# Tuning a nanobody against a Paenibacillus ester cyclase

The target, an ester cyclase from Paenibacillus: MSTTRQQQVEAAVKWIEEAWKAGTLSQTGQAFIGQLEEAFTDRQYEVDDVMVQGEKVIARVVITGKHTGIFAGIPATGKTVRITQFHEFTVNDGRIVHRFGWYDTGTMLPQLQTGA

The starting nanobody: EVQLVESGGGVVQPGRSLRLSCAASGFYIDINTMHWVRQAPGKGLEWIGNIAISGDTDYNPSLKSLVTISRDDSTNTLYLQMNSLRAEDTAIYYCARAKLRLNSSGKSYRKPTSWGKGTLVTVSS

Modelled complex:
């Protein structure tokens, strides 16, 4: 029988898998920056770490992709970048009752501006 | 920092049993998929099995009757029990943490990405 924290992590990881299949992990929520699906090809998503405290699950996701379209006003560079997302879930009785997501565009944009 | 330290290897006689340990730090093993893998002299890596977050285990069919994977959440330690050891079980044994990876074609899989240095088991009379 799974423990409460194991059930919480399983719910969070399942949500991430389903959100990726549905395309929602590629969305930035800020139209002026652009969307990852439109600007980057060969994307890979890795759940890099998962942390649990009380009813909260925090998942760090690392996305890599090749810059092949306009993103944050920058034309395609052909460079591969690493993009970090954090997801904070609140999980009660094995169900996600709340989620926040965060993109780190601050470390991603310099990768597009660096020379080869 | 993530670290995995295997121990419990050594020289054992054929037919004996041995339990290997893998002490983990920097993460919790009960919320990660964990694997055991071995490499015999002159051979490639051979997957032994894994233990999922749920506690469910899966094993290499050729080894299933000889091995058991377990964990102790309170000590953050993964175990490999090996029974009826044979000379061909001589190998370096590694534990590994798997990360969930998803690609753009929609496939998901768990790939070992953090490894220990291994512990040597020598089965000889």
């Amino acid at each position: 029988m799974s423990t409460t924290r194991q059930q919480q992590v399983e719910a969070a990881v399942k949500w991430i898998e389903e959100a990726w299949k549905a395309g929602t992990l590629s969305q930035t929520g800020q139209a002026f920056i652009g969307q990852l699906e439109e600007a980057f090809t060969d994307r890979q998503y890795e759940v890099d770490d998962v942390m649990v405290q009380g009813e909260k699950v925090i998942a760090r996701v690392v996305i890599t992709g090749k810059h092949t379209g306009i993103f944050a006003g920058i034309p395609a560079t052909g460079k591969t970048v690493r993009i970090t997302q954090f997801h904070e879930f609140t999980v009660n009785d094995g169900r996600i009752v709340h989620r926040f997501g965060w993109y780190d565009t601050g470390t991603m944009l310099p990768q597009l501006q660096t020379g080869a | 920092e993530v670290q995995l330290v295997e121990s419990g290897g050594g020289v054992v006689q054929p037919g004996r049993s041995l339990r290997l340990s893998c002490a983990a730090s920097g993460f919790y093993i009960d919320i990660n998929t964990m694997h055991w893998v071995r490499q015999a002299p002159g051979k490639g890596l051979e997957w032994i099995g894994n233990i999922a977050i749920s506690g469910d285990t899966d094993y290499n069919p050729s080894l299933k009757s000889l091995v058991t994977i377990s964990r102790d959440d309170s000590t953050n330690t993964l175990y490999l029990q090996m029974n009826s050891l044979r000379a061909e079980d001589t190998a370096i044994y590694y534990c590994a943490r798997a990360k969930l990876r998803l690609n753009s074609s929609g496939k998901s899989y768990r790939k070992p990405t953090s490894w220990g240095k291994g512990t040597l088991v020598t089965v000889s009379s």

The site has a helical side and a strand side. The nanobody's CDR1 and CDR2 loops meet the target's helical residues Arg5, Gln6, Val9 and Glu10. CDR3 runs along target Arg43 to Asp49, pairing with the strand there and reaching helical Glu17 and Trp20.

Residues are numbered sequentially along each chain, without an antibody numbering scheme. Each trial mutates the baseline, the best nanobody so far. All structures and outcomes here are predicted by computation, and none is measured in a laboratory.

## The helix-facing loops and the edges of CDR3

What does Ser54→Gly do in CDR2?

Result: The variant is superior by the score and becomes the baseline. Both serine and glycine hydrogen-bond to target Glu10 through their backbone, so the contacts do not explain the gain. Glycine may let the loop turn more comfortably beside the helix.

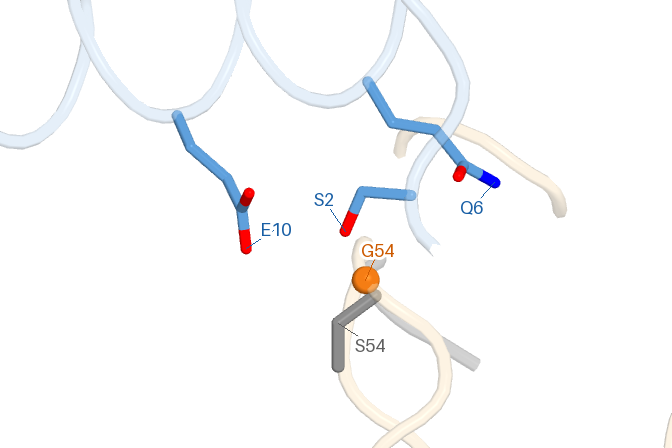
Ser54→Gly is shown with the old side chain in gray, the new residue in orange, and target Ser2, Gln6 and Glu10 in blue. Dashes in these pictures mark polar contacts in a single prediction; the discussion ignores those that don't recur across predictions.

How does Ile31→Val fare in CDR1?

Result: It is far inferior by the score, so Ile31 stays. Isoleucine rests against target Arg5, Gln6 and Val9, whereas the valine variant has no reliable predicted placement. Valine is just one carbon smaller, which suggests that this patch needs isoleucine's full nonpolar reach.

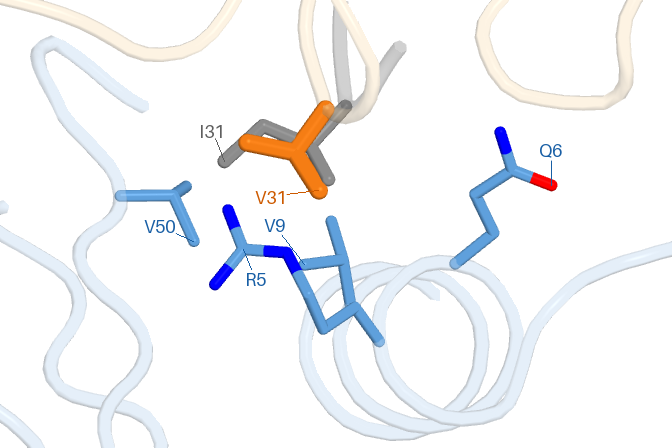
Ile31→Val appears with target Arg5, Gln6, Val9 and Val50.

What follows from Gly106→Gln in CDR3?

Result: By the score, this variant is far inferior and is dropped. Gly106 only grazes target Lys21, yet with glutamine the complex cannot be modelled with confidence. So slight a contact explains little; perhaps the loop needs a backbone shape that glycine adopts most easily.

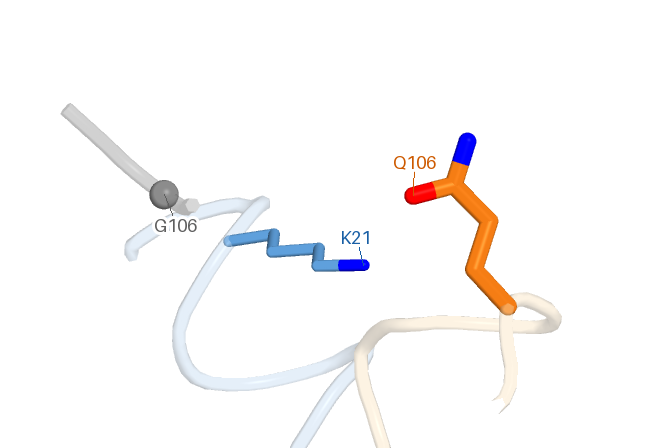
Gly106→Gln is laid onto the earlier design's pose beside target Lys21.

What happens with Asp30→Thr in CDR1?

Result: The mutation leaves the design far inferior by the score, and the baseline stands. Asp30 lies against target Arg5 and forms a salt bridge with it, while its backbone hydrogen-bonds to target Gln6. With threonine, no dependable pose emerges, plausibly because a neutral side chain cannot replace the charge pairing.

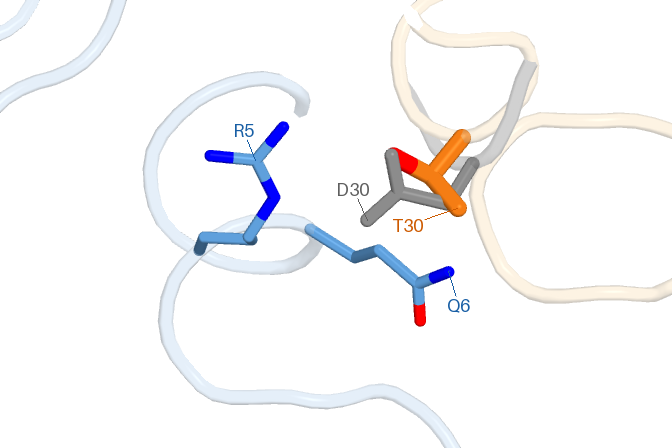
Asp30→Thr is overlaid on the earlier pose with target Arg5 and Gln6.

How does Asp30→Gly/Thr113→Leu compare?

Result: The pair is far inferior by the score, and neither mutation is kept. It removes the partner of target Arg5 and alters a CDR3 residue that only brushes target Glu46, leaving the nanobody's placement uncertain. The lost salt bridge is a reasonable suspect, but this trial cannot separate the two changes.

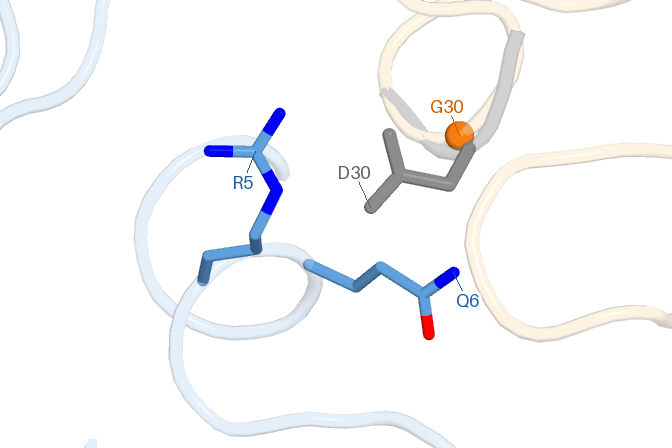
Asp30→Gly is superimposed on the earlier pose near target Arg5 and Gln6.

What comes of Thr33→Tyr/Lys107→Asp?

Result: This combination is superior by the score, and both mutations enter the baseline. Neither position 33 in CDR1 nor position 107 in CDR3 touches the target consistently, before or after. An indirect effect on loop shape or charge distribution is possible, but the contacts offer no explanation, and neither mutation can be credited alone.

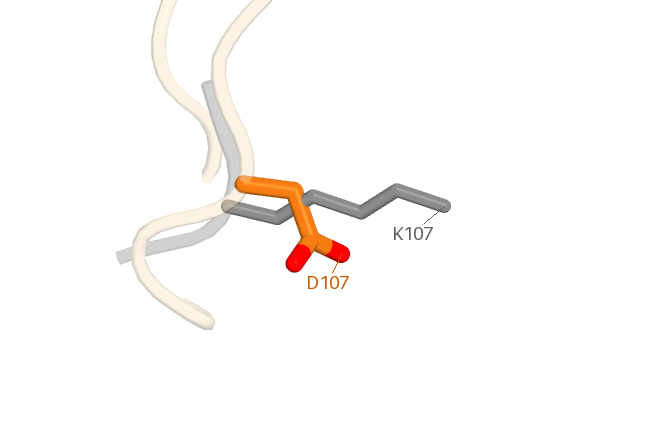
Lys107→Asp is shown with no target residue close enough to draw.

## CDR3 between helix and strand

What is the effect of Leu102→Tyr?

Result: Tyrosine is far inferior by the score and is not retained. Leu102 nestles against target Glu17, Trp20 and Tyr45, with a backbone-to-backbone hydrogen bond to Tyr45. In the variant the pose shifts, and Tyr102 instead meets target Val13 and Val47, pairing with the backbone of Val47.

Other contacts rearrange too: nanobody Tyr28 replaces Asp30 in packing against target Arg5, and nanobody Ile53 leaves target Glu10. The aromatic ring may be too bulky for the space leucine fills.

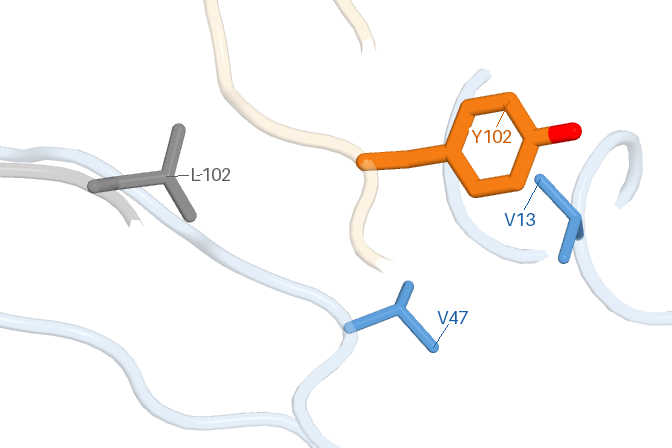
Leu102→Tyr is shown with target Val13 and Val47, the old binder laid onto the new pose.

Where does Asp30→Thr/Leu102→Val rank?

Result: It is far inferior to the baseline by the score and is set aside. The mutations remove the charge facing target Arg5 and shorten the side chain facing target Glu17, Trp20 and Tyr45, and no convincing complex is predicted. Asp30→Thr causes a large drop by itself, so the cost of valine remains unknown.

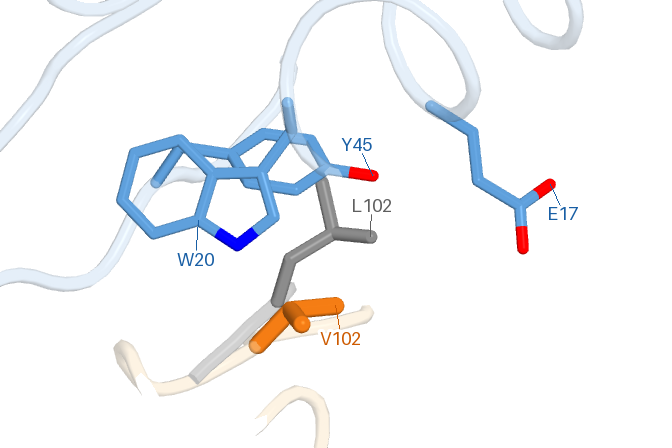
Leu102→Val appears among target Glu17, Trp20 and Tyr45.

What about Leu102→Lys?

Result: The score places lysine as far inferior, and leucine remains. Lys102 touches target Glu46 in place of Glu17, Trp20 and Tyr45. Salt bridges from nanobody Lys99 to target Asp48 and from nanobody Arg101 to target Glu46 also disappear. Despite the acidic residues nearby, this spot seems to prefer compact, nonpolar packing to a flexible, charged chain.

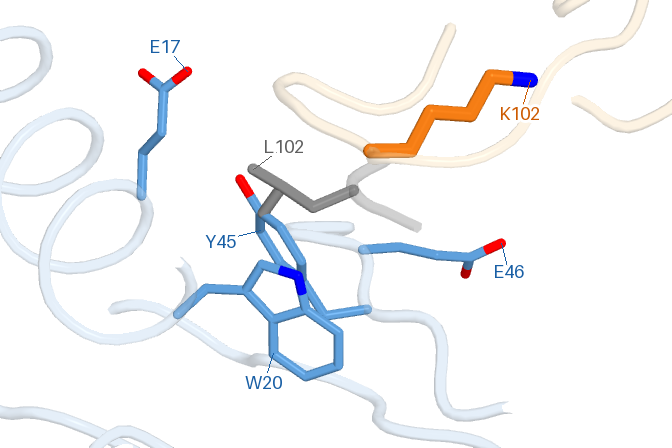
Leu102→Lys is drawn with target Glu17, Trp20, Tyr45 and Glu46.

## CDR2 against the helix

How does the design respond to Gly54→His?

Result: It becomes inferior by the score, so glycine is kept. In this baseline, Gly54 only skims target Ser2, Gln6 and Glu10. Histidine both leans on Glu10 and hydrogen-bonds to it, so added contact does not guarantee a better design. Glycine outranks both serine and histidine, suggesting that small size or backbone freedom matters more here.

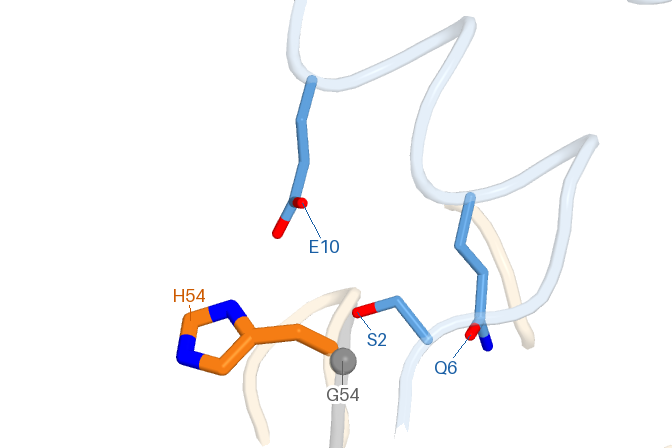
Gly54→His is shown beside target Ser2, Gln6 and Glu10.

What does Ile53→Asp change?

Result: The design is far inferior by the score, and Ile53 stays. Isoleucine lies against target Gln6 and Glu10, while aspartate keeps only the backbone hydrogen bond to Gln6. The pose shifts, and nanobody Leu100 loses its packing and backbone pairing with target Val47, which pairs with nanobody Leu102 instead. Lost nonpolar surface and repulsion from target Glu10 are likely contributors.

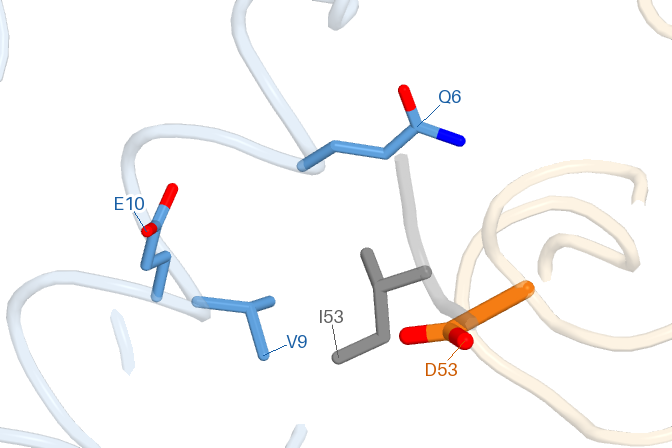
Ile53→Asp appears with target Gln6, Val9 and Glu10.

## Along the strand and across to the helix

How does Arg101→His play out in CDR3?

Result: Histidine is superior by the score and joins the baseline. Arg101 hydrogen-bonds to target Gln44 and makes both packing contact and a salt bridge with target Glu46. His101 gives up Glu46, keeps the hydrogen bond and settles against Gln44.

Nearby, nanobody Ser104 gains packing against target Arg43 and a hydrogen bond to its backbone, while nanobody Ser108 meets target Trp20. The shorter side chain may let the loop sit closer, outweighing the lost salt bridge.

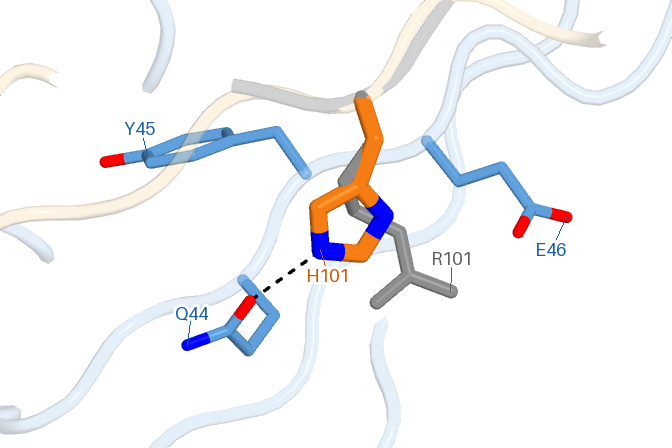
Arg101→His is drawn alongside target Gln44, Tyr45 and Glu46.

With His101 in the nanobody, what does Leu102→Tyr do?

Result: Again it is far inferior by the score, and the baseline holds. Leucine still contacts target Glu17, Trp20 and Tyr45, while the tyrosine variant now has no trustworthy pose. A large drop in both backgrounds supports the idea that the ring fits poorly.

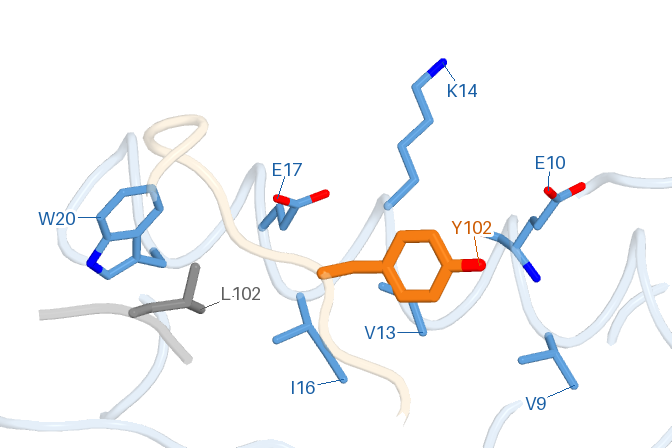
Leu102→Tyr is laid onto the earlier pose, with target residues including Val13, Ile16, Glu17 and Trp20.

How does Arg97→Met fare at the base of CDR3?

Result: The variant is about level by the score, so the baseline keeps Arg97. Arginine forms a salt bridge with target Asp49, whereas methionine makes no lasting target contact. This bridge, toward the end of the strand, apparently adds little to predicted binding.

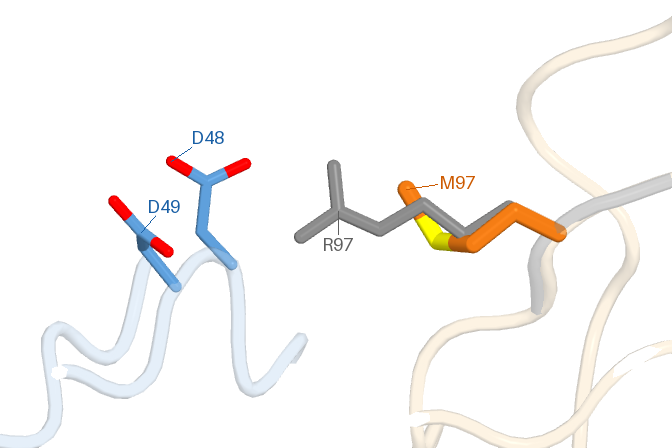
Arg97→Met is shown near target Asp48 and Asp49.

What does Asp30→Thr do on this baseline?

Result: By the score it is far inferior once more, and aspartate stays. Asp30 has its salt bridge to target Arg5 and its backbone hydrogen bond to target Gln6, while the threonine variant cannot be placed reliably. The intervening mutations do not appear to ease the need for aspartate.

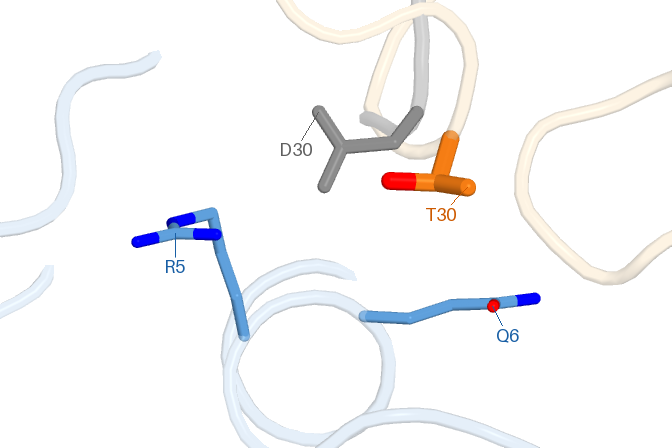
Asp30→Thr appears with target Arg5 and Gln6.

## The whole interface

The best design carries Thr33→Tyr/Ser54→Gly/Arg101→His/Lys107→Asp. It is far superior to the start by the score, and its interface is predicted with moderate confidence.

Its sequence: EVQLVESGGGVVQPGRSLRLSCAASGFYIDINYMHWVRQAPGKGLEWIGNIAIGGDTDYNPSLKSLVTISRDDSTNTLYLQMNSLRAEDTAIYYCARAKLHLNSSGDSYRKPTSWGKGTLVTVSS

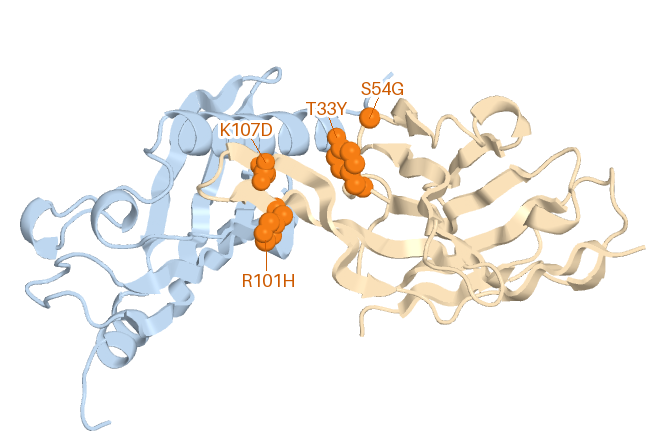
The final complex shows the target in pale blue and the nanobody in pale orange, with side chains that differ from the start as orange spheres.

What does this target want from a binder?

On the helical side, the predictions favor acidic Asp30 opposite target Arg5, with nonpolar Ile31 and Ile53 covering the target surface from Arg5 to Glu10. Glycine is the preferred residue tried at nanobody position 54.

Along the strand, they favor a CDR3 whose Leu100, Leu102 and Ser104 pair backbone to backbone with target Val47, Tyr45 and Arg43. Leucine at 102 suits the space by target Glu17 and Trp20, histidine at 101 suits target Gln44, and glycine is preferred at 106. Nanobody Tyr33 and Asp107 are favored as a pair, without steady target contact. The salt bridge from nanobody Lys99 to target Asp48 persists but is not tested directly, while the one from nanobody Arg97 appears dispensable.

The predictions argue against removing the nanobody's charge at 30, shortening Ile31, placing an acid at 53, enlarging Gly54 or Gly106, and putting tyrosine or lysine at 102.